# Reshaping a nanobody against a RelE/ParE family toxin

The surface this nanobody covers spans strands, loops and helices of a type II toxin-antitoxin system RelE/ParE family toxin from a Chloroflexota bacterium. Every structure and binding outcome here is predicted from models of the two proteins together, and none is measured.

Target sequence: MSSQDLTLPLRPFHEGAEFSLSFYERRGGASSIADFLAGLARKDRAVLAAHLERVAEHGPLYNPAKSTPLTSYDFLEFRGSGQQRVFWCYASGRRIVLLHGFTKKSSQTPRRELNRGERLRSELRSEIGE

Starting nanobody: EVQLVESGGGLVQAGGSLRLSCAASGSISSINAMGWYRQAPGKQRVVVASISSRGNTRYSNSVKGRFTISRDNAKNTVYLQMNSLKPEDTAVYYCWLIDSSFLEYWGQGTQVTVSS

Co-folded model of the target and the binder:
């Protein structure tokens, strides 16, 4: 088993058989995705948590309808209950990093959420080299 | 709700040891992970150690070999055994936990001061 050192900006929060899951933590300790999860209603959070547990245990393609590439972006999207969305990316060592979560108010993802995902993905790349 | 209470901090001379404890109380779902963060004066809070529900431990490079994290699931308690303490270990140490609903909880912190 490979050694998994704790490195900023990753906050590991769950381990499964195939992947470990981490929140991206910005300098200063803020985590967009952790704040999003804390703000969800309990029922919505439970559904998303169940999906994330299966992602960690079986991989993100266990249910392809719940994991969508974003063609123009260096990150992907998980779907929660209703309109919840989570931006994420792979990292080496069988890690999945959650970047940002939001609730859509229409059928289209707002540009500002995508811009935030891009900023967070770029910050992560600068911090860990990938 | 859930409350985390740290204990075991204090003043110790370099080379000495301390054992931190953090007990979780309240209405707690299963615990996915627990850990310790620290914040030195004028610096950002950084991770020290974590332990998963599977018992896997992880350490920052600055504490590897000197600190040991452990947990007692029956008591919802996490421990940090800190050996060979150095002045740069001086910080407020915060307990952190995430439950099975992926909610995070943070303690109020306990001061550790290592004098030379």
């Amino acid at each position: 088993m490979s050694s998994q050192d704790l490195t900023l900006p990753l906050r590991p929060f769950h381990e499964g058989a195939e992947f470990s899951l981490s929140f991206y933590e910005r300098r200063g300790g803020a985590s967009s995705i952790a704040d999003f999860l804390a703000g969800l209603a309990r029922k919505d959070r439970a559904v998303l948590a169940a999906h994330l547990e299966r992602v960690a245990e079986h991989g993100p393609l266990y249910n392809p309808a719940k994991s969508t590439p974003l063609t123009s972006y260096d990150f992907l999207e998980f779907r929660g209950s209703g309109q919840q969305r989570v931006f994420w990316c792979y990292a080496s060592g069988r890690r999945i990093v959650l970047l940002h979560g939001f609730t859509k108010k229409s059928s289209q993802t707002p540009r500002r959420e995508l811009n935030r995902g891009e900023r967070l993905r770029s910050e992560l790349r600068s911090e860990i080299g990938e | 709700e859930v409350q985390l209470v740290e204990s075991g901090g204090g003043l110790v001379q370099a080379g000495g040891s301390l054992r931190l404890s953090c007990a979780a109380s309240g209405s707690i779902s299963s615990i996915n992970a627990m850990g310790w963060y620290r914040q030195a004066p004028g610096k950002q809070r950084v991770v020290v150690a974590s332990i998963s529900s599977r018992g896997n431990t992880r350490y920052s490079n600055s504490v590897k070999g000197r600190f040991t994290i452990s947990r007692d699931n029956a008591k919802n308690t996490v421990y940090l055994q800190m050996n060979s303490l150095k002045p740069e270990d001086t910080a407020v140490y915060y307990c952190w936990l995430i439950d099975s609903s992926f909610l995070e909880y943070w303690g109020q912190g306990t001061q550790v001061t290592v004098s030379s």

Residues are numbered sequentially along each chain, without an antibody numbering scheme. All mutations are in the binder, and each design is compared with the parent sequence, the best one so far.

## 1. What does Phe102→Leu do in CDR3?

Phe102 rests against the target's Phe13, His14, Ala49 and Leu52. The leucine version is a better predicted binder and becomes the parent sequence. Leu102 keeps Phe13 and Ala49 but trades the others for Leu37 and Arg45. A smaller hydrophobic side chain may settle more easily between the target's strand and helices.

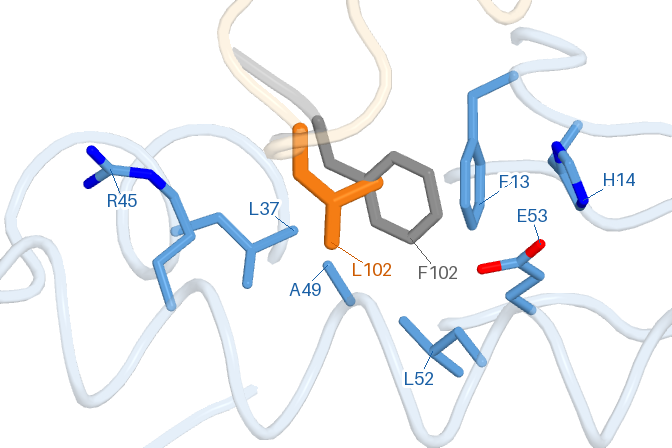
Phe102→Leu near the target's Phe13, Leu37, Arg45 and Ala49, with the old side chain gray, the new one orange and target residues blue. In every panel, a dashed line is a polar contact in that particular model; the description keeps to bonds found in a majority of the models.

## 2. How do Asn32→Asp and Leu103→Phe fare together?

Asn32 in CDR1 hydrogen-bonds to the target's His14, and Leu103 in CDR3 leans on the target's Arg45. Predicted binding is about the same, so neither mutation is kept. Both replacements preserve those contacts, suggesting that the added charge and ring find little new to do.

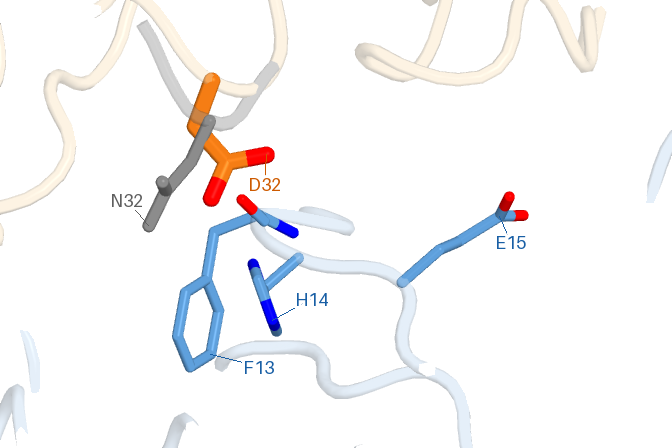
Asn32→Asp beside the target's Phe13, His14 and Glu15.

## 3. Does Ile98→Leu matter?

Ile98 in CDR3 lies against the target's Phe13 and Phe23. This design is a far poorer predicted binder and is dropped. Leucine touches the same rings, but the binder's Ala33 loses Phe13, and its Asn32 leaves His14 for the Phe13 backbone. In these surroundings, moving the side chain's branch point seems to disturb CDR1.

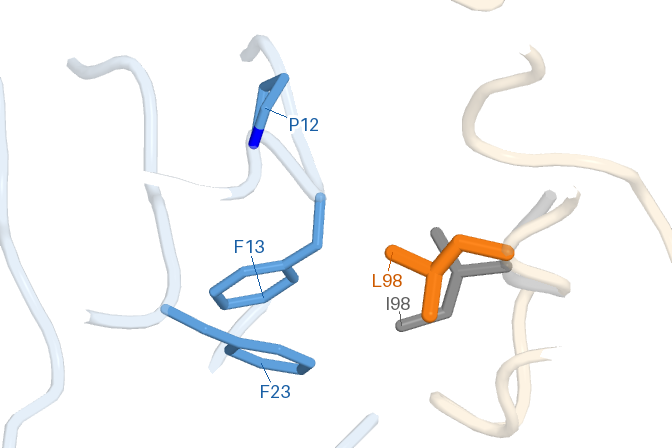
Ile98→Leu with the target's Pro12, Phe13 and Phe23.

## 4. What follows from Tyr59→Asn with Ser101→Gly?

Tyr59 in CDR2 forms a backbone hydrogen bond with the target's Leu6, and Ser101 in CDR3 has a hydrogen bond involving backbone with the target's Arg45. The pair leaves predicted binding essentially unchanged and is not adopted. Both bonds disappear, while the binder's Val47 gains the target's Leu8. The bonds may be dispensable, or the gain may offset them.

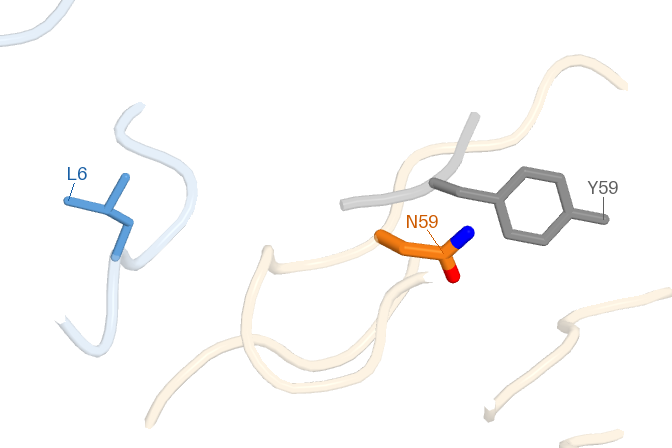
Tyr59→Asn near the target's Leu6.

## 5. What happens with Ser52→Val and Arg58→Ser?

In CDR2, Ser52 touches the target's Glu15. Arg58 forms a salt bridge with that glutamate, hydrogen-bonds to Ser20 and contacts Gln4, Leu6 and Pro12. The result is a poorer predicted binder, and the parent sequence stays. Val52 still touches Glu15, but Ser58 has no lasting partner. Removing polar groups around the glutamate is a plausible cause, though the two effects cannot be separated.

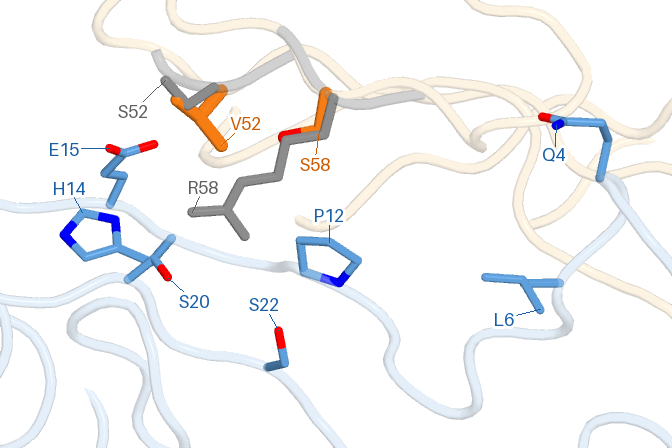
Ser52→Val and Arg58→Ser with the target's Gln4, Leu6, Pro12, Glu15 and Ser20.

## 6. What is the effect of Glu104→Gln?

Glu104 in CDR3 makes a salt bridge with the target's Arg11 and also touches Phe23. Glutamine gives a poorer predicted binder and is discarded. It leaves both residues and hydrogen-bonds to the backbone of the target's Ala34. Since the side chains are similar in size, the lost negative charge is the likely explanation.

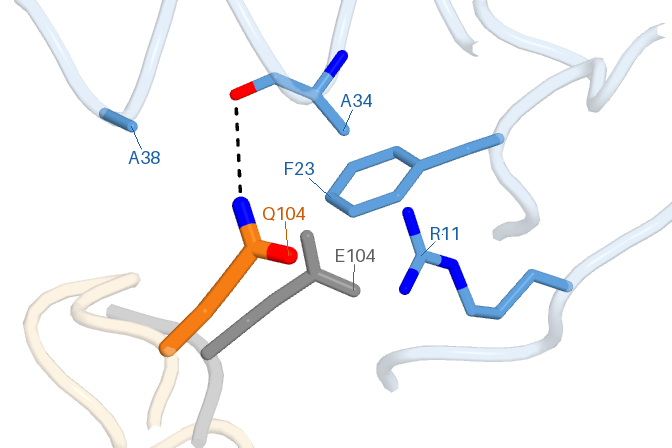
Glu104→Gln among the target's Arg11, Phe23 and Ala34.

## 7. Where do Ser53→Asn and Asp99→Phe lead?

Neither Ser53 in CDR2 nor Asp99 in CDR3 touches the target consistently. Together the mutations make a better predicted binder, and both enter the parent sequence. Asn53 hydrogen-bonds to the target's His14 and the backbone of Glu15, while Phe99 only grazes Phe13. Elsewhere, the binder's Asn32 gains Phe13 and contacts with the target's Leu6 fall away. The longer polar reach of Asn53 may help, but neither mutation is tested alone.

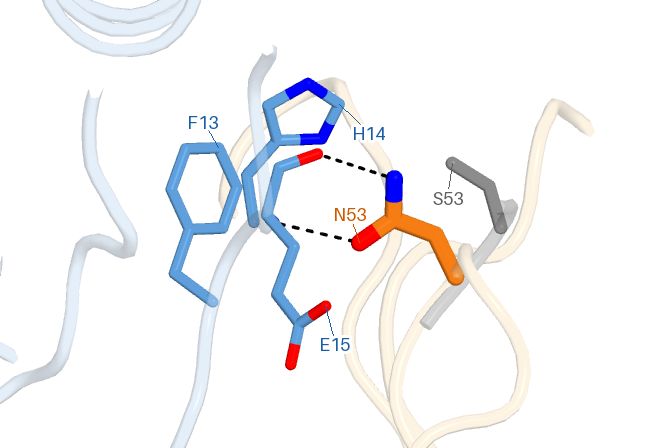
Ser53→Asn beside the target's Phe13, His14 and Glu15.

## 8. What comes of Ser52→Gly?

Ser52 now hydrogen-bonds to the target's Glu15. With glycine, the design is a poorer predicted binder and is set aside. Gly52 scarcely meets Glu15, and neighboring Asn53 loses contacts with the target's His14 and Glu15. The serine hydroxyl probably both engages the carboxylate and steadies the loop.

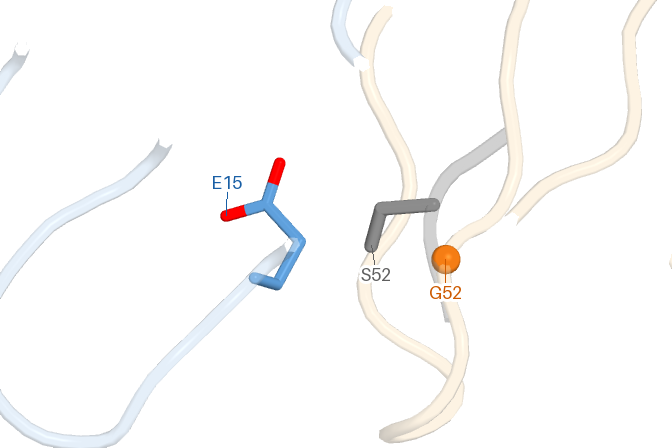
Ser52→Gly next to the target's Glu15.

## 9. How does the binder respond to Ser101→Tyr and Glu104→Thr?

Ser101 only brushes the target's Arg45 and Ala49, while Glu104 pairs with Arg11. This combination is a far poorer predicted binder and goes no further. The model cannot place the binder reliably, so new contacts cannot be read. Lost charge pairing and a bulky ring near the helix could each contribute.

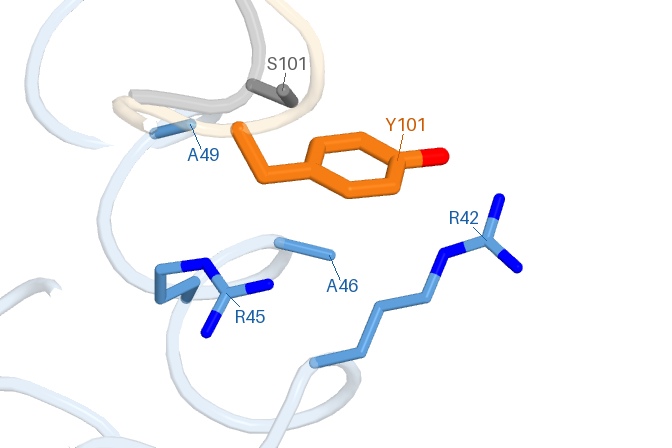
Ser101→Tyr with the target's Arg42, Arg45, Ala46 and Ala49.

## 10. What about Thr57→Tyr with Ser101→Asp?

Thr57 in CDR2 has no regular target partner, and Ser101 sits lightly by the target's Arg45 and Ala49. A poorer predicted binder results, so both mutations are left behind. Tyr57 also finds no partner, while Asp101 gains a salt bridge with the target's Arg42. The binder's Asn32 loses packing against Phe13 and His14, which may outweigh that new bridge.

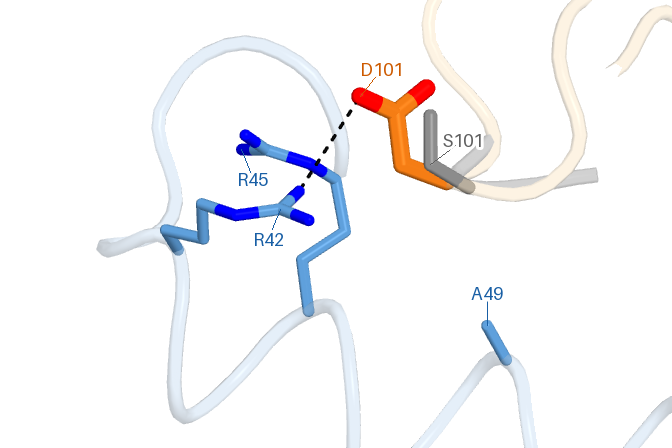
Ser101→Asp near the target's Arg42, Arg45 and Ala49.

## 11. Does Ser50→Gln make a difference?

Ser50 in CDR2 sits against the target's Pro12. Predicted binding holds roughly level, and the parent sequence keeps serine. Gln50 retains Pro12 and reaches the backbone of the target's Leu10, but the binder's Asn53 loses its hydrogen bond to His14. The gain and loss may cancel.

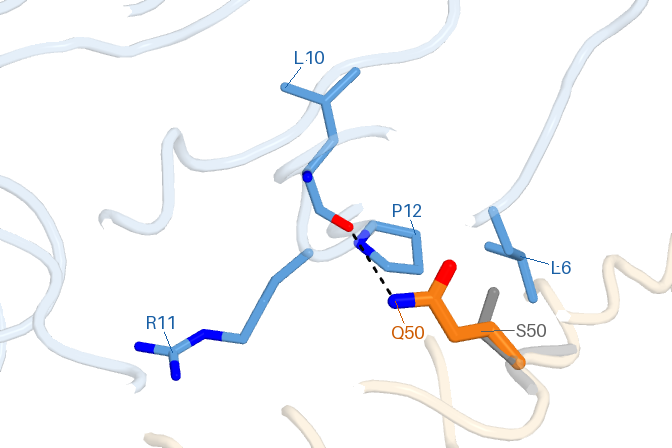
Ser50→Gln with the target's Leu10, Arg11 and Pro12.

## 12. What does the charge reversal Arg58→Glu do?

In the current parent sequence, Arg58 merely skims the target's Thr7. The design is neither a better nor a poorer predicted binder, and arginine stays. Glu58 makes similarly faint contact with the target's Leu8. With the earlier salt bridge to Glu15 already absent, charge here appears to matter little.

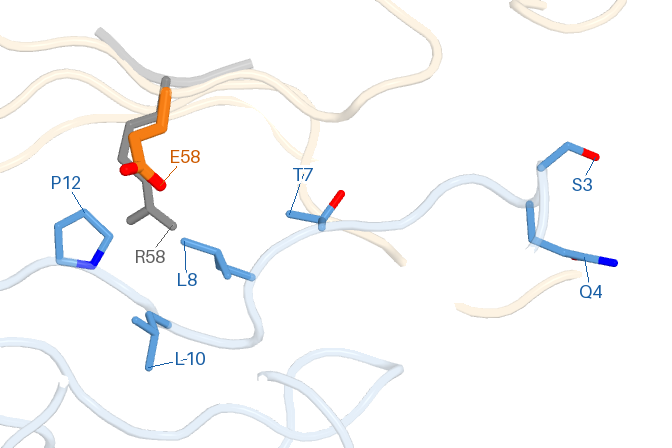
Arg58→Glu near the target's Thr7 and Leu8.

## 13. How does Ser101→Trp fare?

Ser101 is in marginal contact with the target's Arg45 and Ala49. Tryptophan makes a far poorer predicted binder and is not retained. It reaches the target's Ala46 and forms a hydrogen bond involving backbone with Arg45, yet the binder's Asn32 loses packing against Phe13 and Asn53 loses its His14 bond. Bulk beside the helix may nudge the other loops out of position.

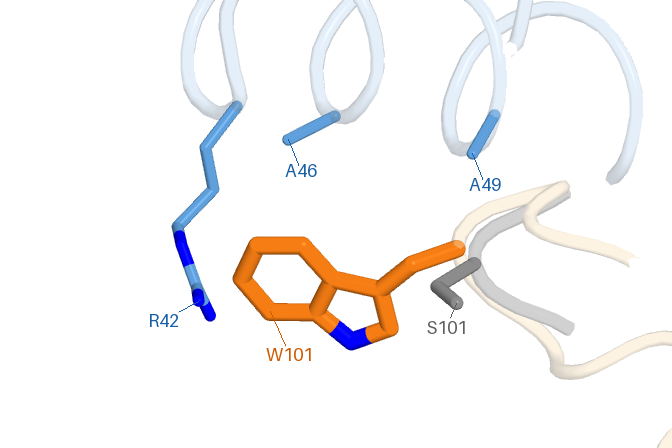
Ser101→Trp beside the target's Arg42, Ala46 and Ala49.

## 14. What happens when Ser52→Tyr joins Ser101→Arg?

Ser52 hydrogen-bonds to the target's Glu15, and Ser101 lies at the edge of the helix carrying Ala49. This design is a far poorer predicted binder, leaving the parent sequence in place. Tyr52 spreads over the target's Pro12, Phe13 and Glu15 without the hydrogen bond. Arg101 touches Ala46 but comes close to the target's positively charged Arg42. Crowding, repulsion and the missing bond may all play a part.

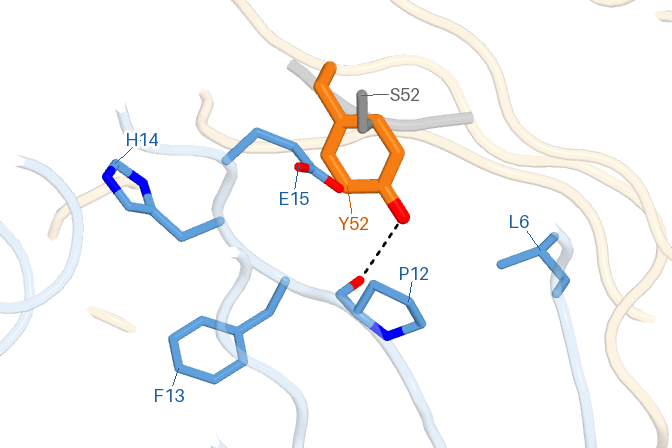
Ser52→Tyr with the target's Pro12, Phe13, His14 and Glu15.

## 15. What do Arg58→Glu and Glu104→Leu do as a pair?

Arg58 hardly reaches the target's Thr7, whereas Glu104 holds a salt bridge with Arg11. The pair yields a poorer predicted binder and is dropped. Glu58 grazes the target's Leu8, and Leu104 touches Arg11 but cannot pair with its charge. Because Arg58→Glu alone is neutral, the loss probably comes from position 104.

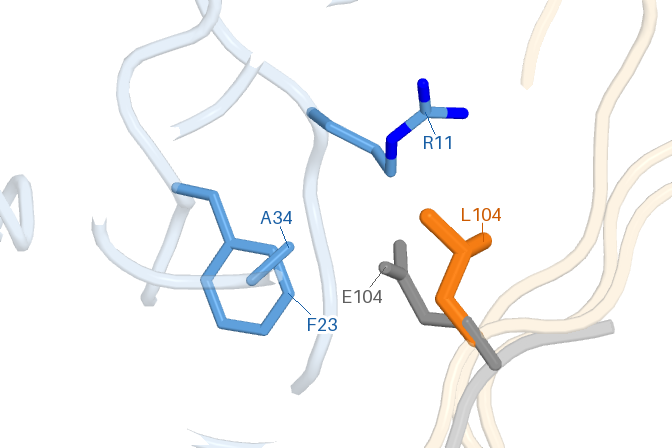
Glu104→Leu among the target's Arg11, Phe23 and Ala34.

## 16. What does Ser52→Leu change?

Ser52 offers its hydroxyl to the target's Glu15. The leucine design is a poorer predicted binder, so serine remains. Leu52 lies against the target's Pro12 and Glu15 without a hydrogen bond, and the binder shifts on the target. As with glycine, the missing hydroxyl is a likely cause, here perhaps compounded by size.

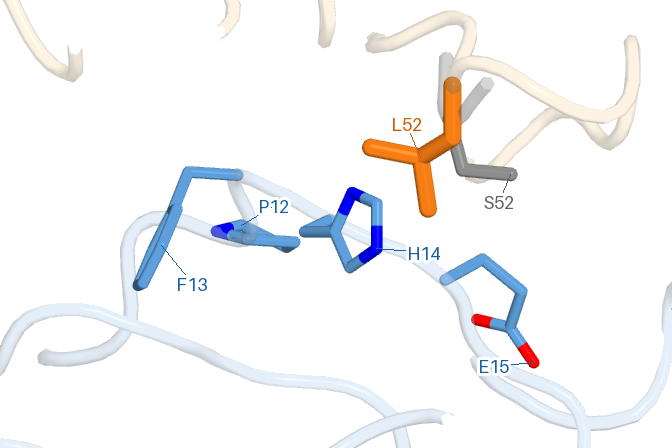
Ser52→Leu near the target's Pro12, Phe13 and Glu15.

## 17. How do Ala33→Gly and Ile98→Leu behave together?

Ala33 in CDR1 touches the target's Pro12, and Ile98 contacts Phe13 and Phe23. This design is a better predicted binder, and both mutations are kept. Gly33 only skims Pro12 and Phe13, while Leu98 retains both rings. The binder's Ser62 gains a hydrogen bond to the target's Asp5, although Asn53 loses its bond to His14.

The same leucine is strongly unfavorable in design 3. Removing the methyl group at position 33 may make room for it, but positions 53 and 99 have also changed since then, and Gly33 is never tested alone.

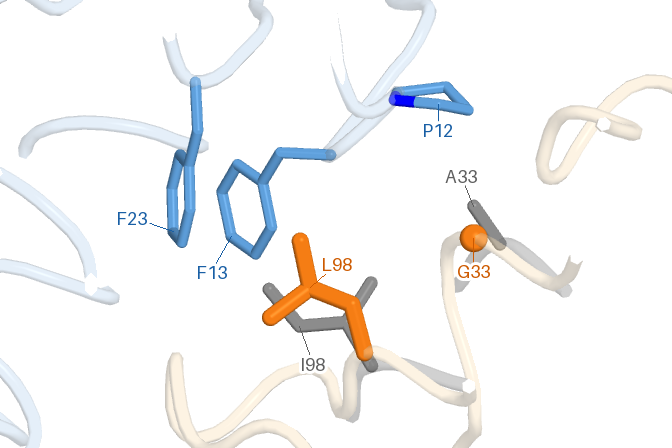
Ala33→Gly and Ile98→Leu with the target's Pro12, Phe13 and Phe23.

## What does this target want from a binder?

Design 17 is the best overall, a far better predicted binder than the start, with a confidently modeled interface. It carries Ala33→Gly, Ser53→Asn, Ile98→Leu, Asp99→Phe and Phe102→Leu.

Final nanobody: EVQLVESGGGLVQAGGSLRLSCAASGSISSINGMGWYRQAPGKQRVVVASISNRGNTRYSNSVKGRFTISRDNAKNTVYLQMNSLKPEDTAVYYCWLLFSSLLEYWGQGTQVTVSS

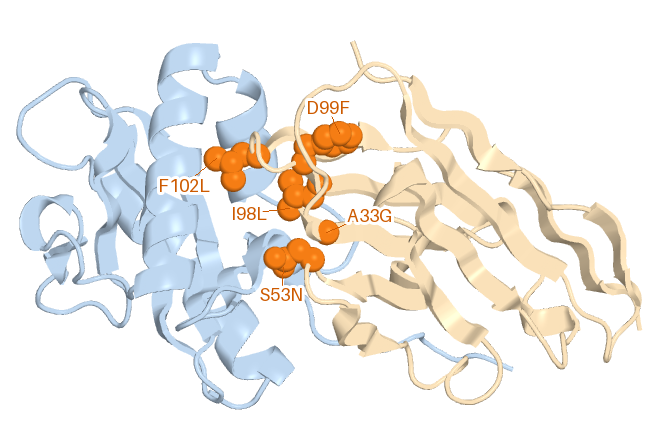
The final complex, with the target pale blue, the binder pale orange and side chains that differ from the start as orange spheres.

The predictions favor aliphatic side chains over the target's Phe13 and Phe23. The binder's Leu102 covers both and extends to the helical Leu37, Leu48, Ala49 and Leu52. Leucine at binder position 98 depends on its surroundings, and is favored here only in the design with Gly33.

Along the target's His14 and Glu15, the modeled interface relies on compact hydrogen-bonding residues: the binder's Asn32, Ser52, Asn53 and Asn56. Opposite the target's Arg11, the predictions favor a negative charge, supplied by the binder's Glu104. Binder positions 50 and 58 appear more tolerant.

The changes to avoid, by these predictions, are replacing the small polar Ser52, neutralizing Glu104 and putting bulk at position 101, where only serine and glycine appear without a loss. An added contact is no assurance of better predicted binding, especially when contacts along the target's Pro12 to Glu15 give way.